# Editing a minibinder against a DUF4298 protein

The target is a DUF4298 domain-containing protein from the TACK group.

Target sequence: MVEVTLKLPGDARRKVLKALREELAKLEGKASRLRDEIRAYEEKYGLDSRELVKLWDKALEHKRALPLPEGADLDLIEWRSLYEIYEALLNDVEELKESIRRLCES

Starting binder: NPPLSPEMREVLMAAGQRVLRLMYERILDAKGDDEEFERLMGVLRRALKNNFRYLVLLYRQAGGEVDDEAIEEVIEEIIEEVRAQ

Structure prediction before any mutation:
Amino acid sequence: MVEVTLKLPGDARRKVLKALREELAKLEGKASRLRDEIRAYEEKYGLDSRELVKLWDKALEHKRALPLPEGADLDLIEWRSLYEIYEALLNDVEELKESIRRLCES
Amino acid sequence: NPPLSPEMREVLMAAGQRVLRLMYERILDAKGDDEEFERLMGVLRRALKNNFRYLVLLYRQAGGEVDDEAIEEVIEEIIEEVRAQ
């Protein structure tokens, strides 16, 4: 009784792992598409996104606009927003990988 | 003191709708998953705040006046609209 309640049957464990791995592949696909969109902005402006965040924070602190070409404002809104979404998605991916690892080790 | 000029409010709402458009699919996918939905609302709030603070900076540099409290009002309005869907 106690051993059964503490362990998943092998068939149930396999089904859960399959479902988790399918979800991981889905999330990784979404992350790859976001990275491609973000990379396009990084190439256009010659900045990686972590540098954009640092310059953005400094701009707000020093009350001075980012040193970017005229007309970049819509791109900045989109780029910064995509980066926030991407970072959150990467956290979801890491959490899911950890769940899979724990289930494989149980 | 009026909270925002009609022009600045329109700019913020337009930017907010653009941010929402980027998140639209993820919000729909989270329907029925309260934990994921709340995480997405946190991401949305942060994205709106970052963008609005920058737009306010640009507005002030152009000589405009705006109350910082007013951007939080617009952010909250957008969040409530999403929650009502």

All structures and binding effects described here are computed, not measured.

## The middle of helix 2

The first mutant is N51L/Y54Q. Binder N51 rests on target I77 and hydrogen-bonds to target S81, while Y54 nestles among target W56, L66 and L76 and hydrogen-bonds to the L66 backbone. Predicted binding is much weaker, and the mutant cannot be placed reliably on the target. Losing the aromatic ring, the asparagine's hydrogen bond or both could explain this. The starting binder remains the parent, meaning the best design so far, which only a predicted gain replaces.

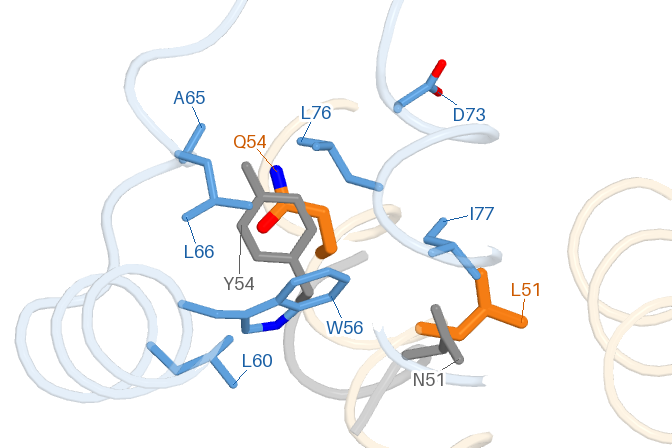
Y54Q and N51L near target W56, L66 and I77, with old side chains gray, new ones orange and target residues blue. Only one of the repeated predictions is pictured each time, with dashes for its possible hydrogen bonds; the discussion ignores those that don't recur across predictions.

V19L/Y54W enlarges both that tyrosine and a helix 1 valine lying against target S81. The result is a large predicted loss, with no dependable binding geometry. Tryptophan is aromatic but bulkier and lacks the hydroxyl, so it may fit poorly, though V19L could also contribute.

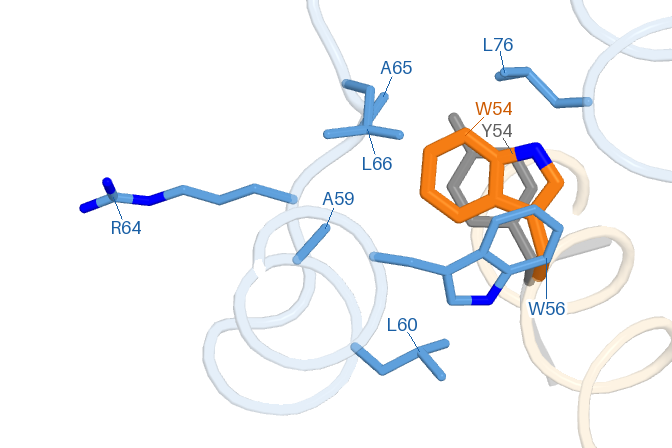
Y54W among target W56, L66 and L76.

Y54K changes only the tyrosine, offering target W56, L66 and L76 a flexible, charged chain. This is computed to be highly unfavorable, and the modelled complex becomes uncertain. Lysine probably cannot reproduce the ring's broad contact with this hydrophobic patch.

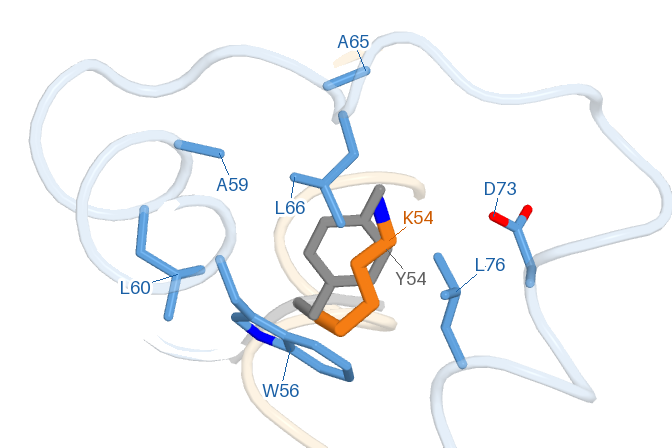
Y54K with target W56, L66 and L76.

## Helix 1 and its neighbors

L22I rearranges the branching of a binder leucine that touches target E78 and L82. The edit is predicted to be tolerated, without benefit, and is not kept. Isoleucine retains both contacts and adds target S81. Elsewhere, binder R18 and A47 gain packing, while R26 and D29 lose salt bridges and L55 loses a contact, so the changes may cancel.

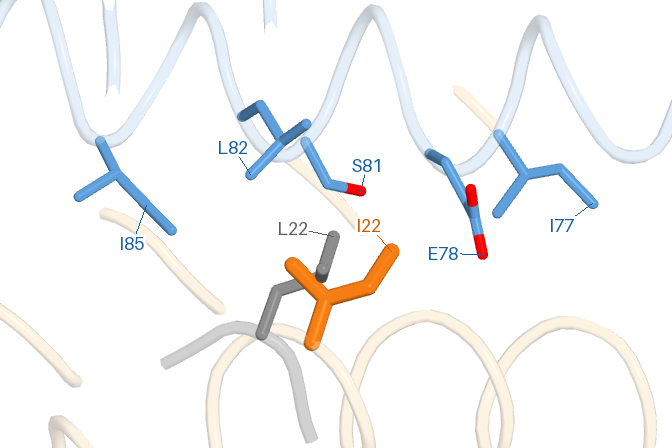
L22I beside target E78, S81 and L82.

M23T/N51F/Y54R alters a methionine on target I85, the asparagine bonded to target S81 and the tyrosine against target W56. The predicted effect is strongly negative, and no trustworthy pose emerges. The edits cannot be separated, but replacing Y54 may be explanation enough.

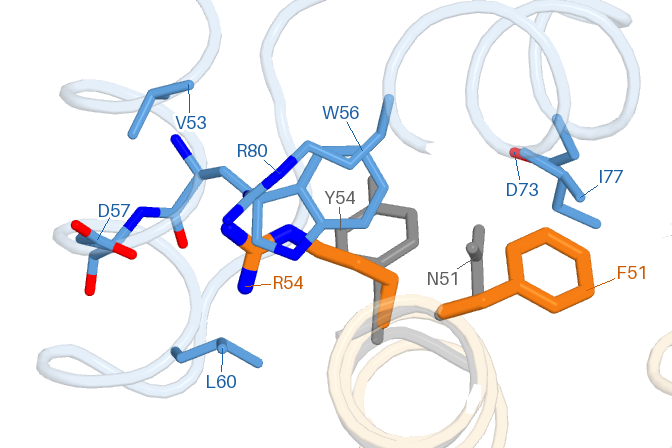
Y54R and N51F, overlaid on the parent's pose, near target W56, I77 and R80.

In A14E/D29E, the alanine has no stable partner on the target, and the aspartate forms a salt bridge with target K30. The pair is computed to be favorable and joins the parent. E29 keeps the bridge, E14 makes no lasting contact, and binder R18 now meets target L74, although binder E36 comes near the similarly charged target D92. Glutamate's longer reach may suit the bridge, but neither edit is tested alone.

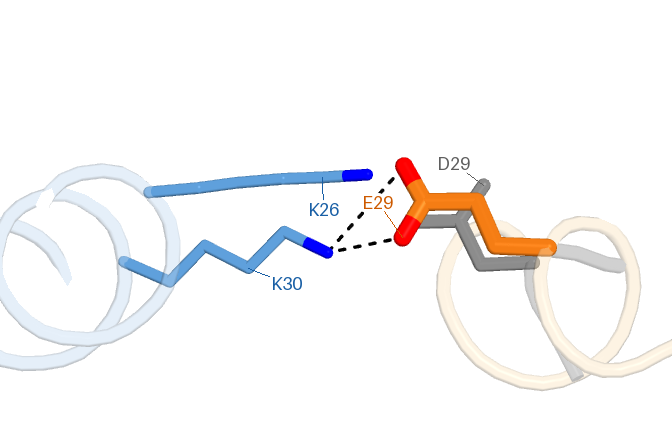
D29E facing target K26 and K30.

L22A trims the leucine, which in this parent leans on target L82. Predicted binding is far weaker. Alanine only grazes target E78, L82 and I85, suggesting that this spot needs the hydrophobic bulk that leucine and isoleucine both supply.

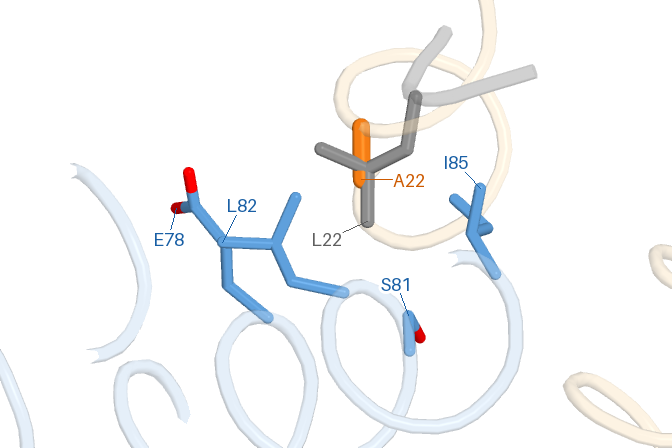
L22A with target E78, L82 and I85.

## Along the target's helices

A47L enlarges a helix 2 alanine that just brushes target S81 and E84. The outcome is a predicted loss. Leucine gains contact with target E84 and I85, but binder V19 and V43 lose their packing, and N50 loses a backbone hydrogen bond with target W56. The added bulk may push its neighbors out of position.

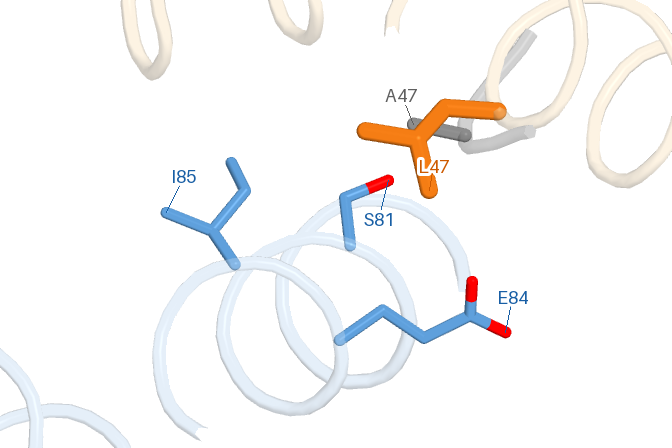
A47L next to target S81, E84 and I85.

V19R/M23R/R39K changes residues resting on target S81 and I85, along with an arginine paired with target D92. It is predicted to be severely damaging, leaving the binder's placement unresolved. A plausible cause is crowding two large, charged arginines into space held by hydrophobic side chains.

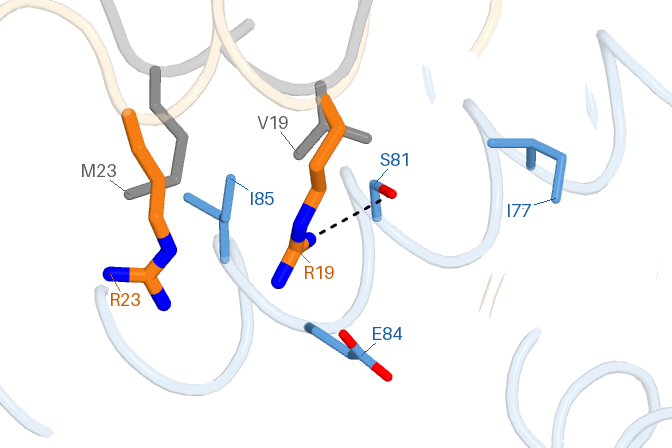
V19R and M23R near target S81 and I85.

R53E reverses the charge of a binder residue lying on target L60. Predicted binding is essentially unchanged, so the parent keeps arginine. Glutamate touches the same leucine, implying that the side chain's carbon stem matters more than its charged tip.

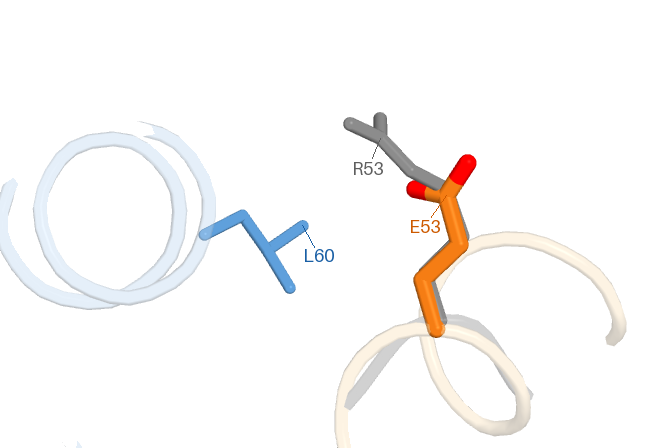
R53E against target L60.

N51S shortens the residue that contacts target I77 and hydrogen-bonds to target S81. The predicted effect is neutral, and the parent stands. Serine gives up the I77 contact but preserves the hydrogen bond, perhaps the more important job here.

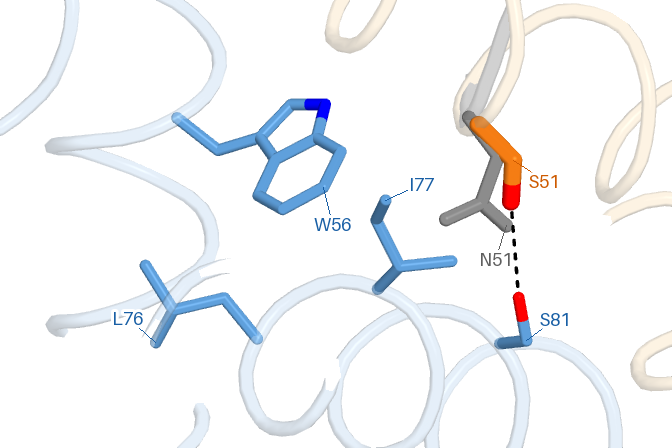
N51S beside target I77 and S81.

## The salt bridges and the target loop

E29W puts an aromatic ring in place of the glutamate paired with target K30. This edit is computed to be unfavorable. Tryptophan lies against the lysine, but that packing apparently cannot make up for the lost charge attraction.

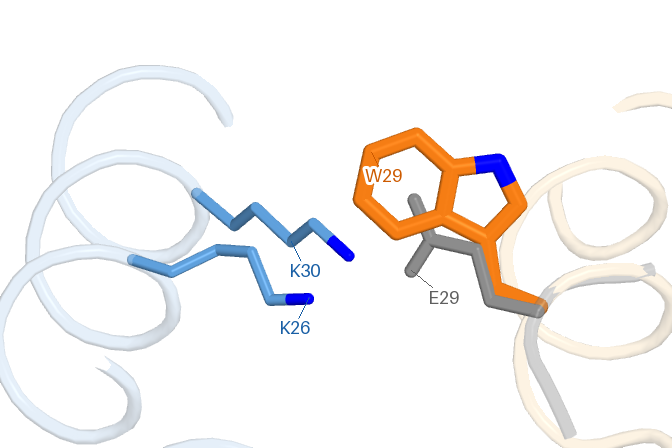
E29W near target K26 and K30.

E29Q/R46E neutralizes the same glutamate and reverses the charge of R46, which both contacts target E84 and forms a salt bridge with it. A large predicted loss follows. Both bridges disappear, and each new residue scarcely reaches its former partner. Repulsion between binder E46 and target E84 may add to the cost.

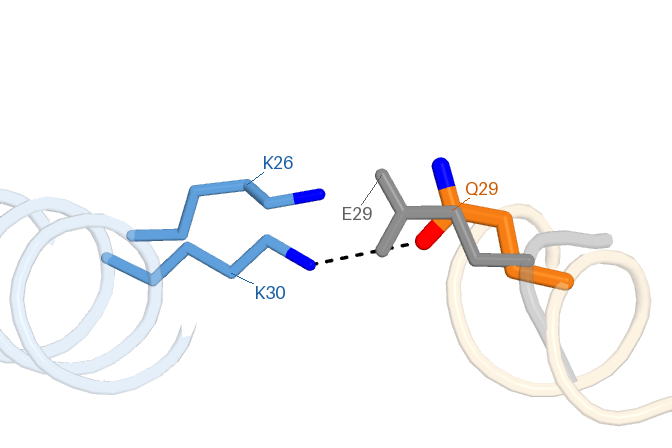
E29Q with target K26 and K30.

R26E/R53L/L57F spans both helices. R26 touches target I85 and pairs with target D92, R53 lies on target L60, and L57 meets target A59 and K63. Predicted binding is weaker. E26 loses both interactions, L53 keeps its contact, and F57 shifts onto target L60 and loop residues K63, R64 and A65, while binder Y54 parts from target L76. The broken bridge or the disturbed tyrosine could be responsible.

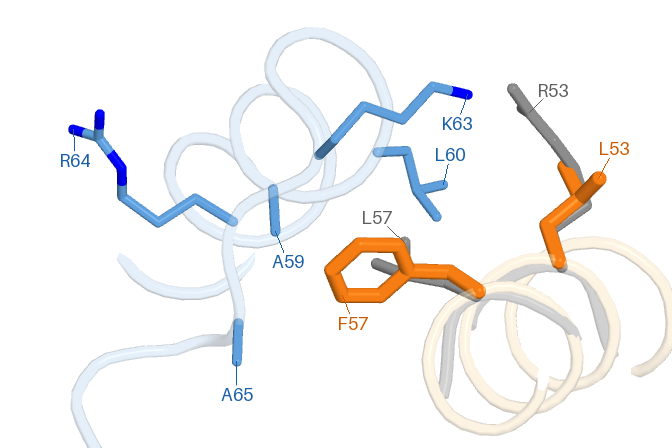
L57F and R53L near target L60, K63, R64 and A65.

L57Y changes only the leucine beside target A59 and K63. Its predicted effect is sharply negative. With no reliable pose, contacts cannot explain why, though a rigid ring tipped with a hydroxyl may be too long for this site.

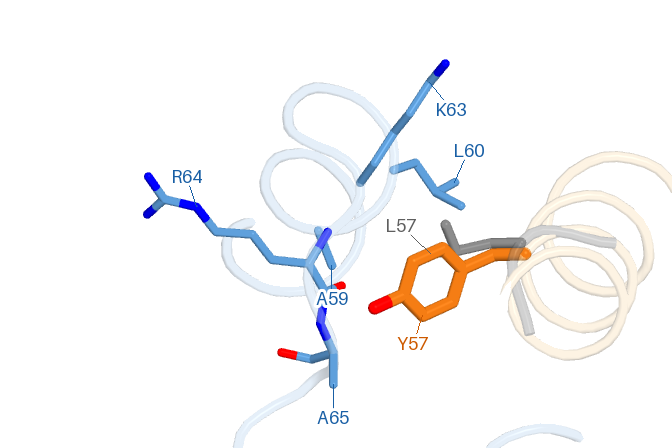
L57Y beside target A59, L60 and K63.

R39K/L40V/N51S edits the arginine paired with target D92, a leucine with no consistent target contact, and the asparagine at target I77 and S81. The combination is predicted to be advantageous and becomes the parent. K39 bridges to both target D92 and E95, V40 has no regular partner, and S51 keeps both of the asparagine's interactions. Since N51S alone is computed to be neutral, the extra bridge is an appealing explanation, but L40V or a joint effect cannot be excluded.

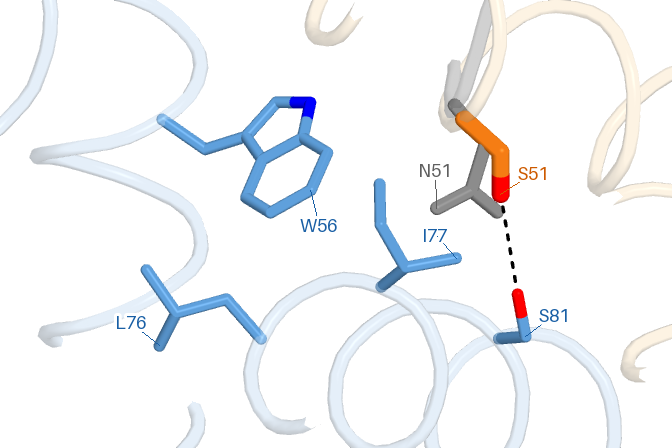
N51S among target W56, I77 and S81.

Q61L replaces a helix 2 glutamine that touches target A65 and hydrogen-bonds to its backbone. This brings a predicted gain and is carried forward. Leucine forfeits the hydrogen bond but lies against both R64 and A65 of the target loop. An exposed hydrogen bond competes with water, so nonpolar packing may be worth more here.

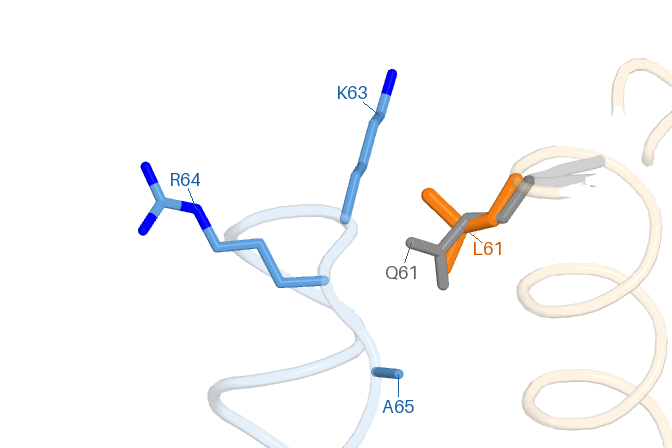
Q61L alongside target K63, R64 and A65.

## Around target E78 and S81

In R18K/L22Q/S51R, the original arginine skims target L74 and E78, the leucine sits on target E78 and L82, and the serine engages target I77 and S81. The mutant is computed to be very unfavorable, and its position on the target is uncertain. Making position 22 polar and position 51 large and charged could each disrupt close packing.

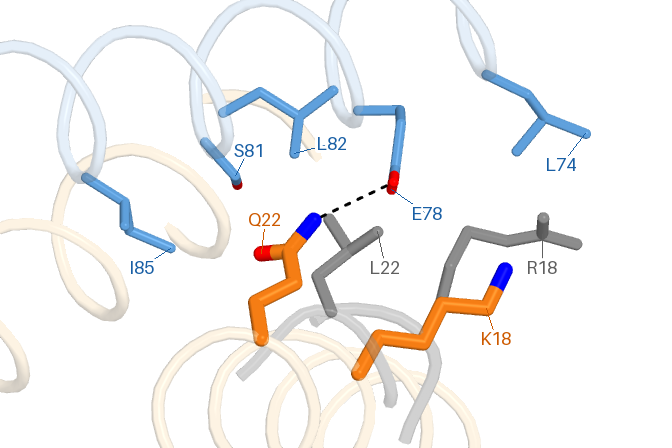
L22Q and R18K near target L74, E78 and L82.

## The whole interface

The best design carries A14E/D29E/R39K/L40V/N51S/Q61L. Its interface is modelled with confidence, and its predicted binding is much stronger than the starting binder's.

Final binder: NPPLSPEMREVLMEAGQRVLRLMYERILEAKGDDEEFEKVMGVLRRALKNSFRYLVLLYRLAGGEVDDEAIEEVIEEIIEEVRAQ

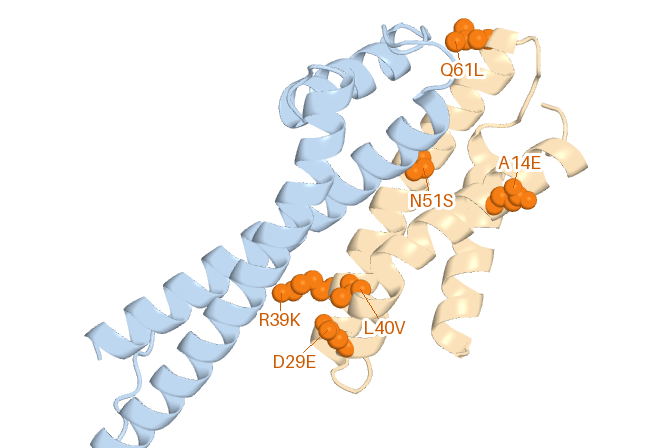
The final complex, with the target pale blue, the binder pale orange and side chains that differ from the start as orange spheres.

The predictions favor a binder with tyrosine at 54 against target W56 and L66, leucine or isoleucine at 22 against target L82, and leucines at 57 and 61 along the target loop. Binder M23 and V43 cover target I85, though neither is tested alone. Around this packing, the favored charges are complementary: an acid at 29 for target K30, arginine at 46 for target E84, and lysine at 39 for target D92 and E95. Position 51 suits a small hydrogen-bonding residue facing target S81, while 53 accepts either charge.

The predictions argue against replacing Y54, shrinking 22 to alanine, enlarging 47 to leucine or giving up the acid at 29. They also disfavor aromatic rings at 57 and, on evidence from combined edits only, acids at 26 and 46 or arginines at 19, 23 and 51.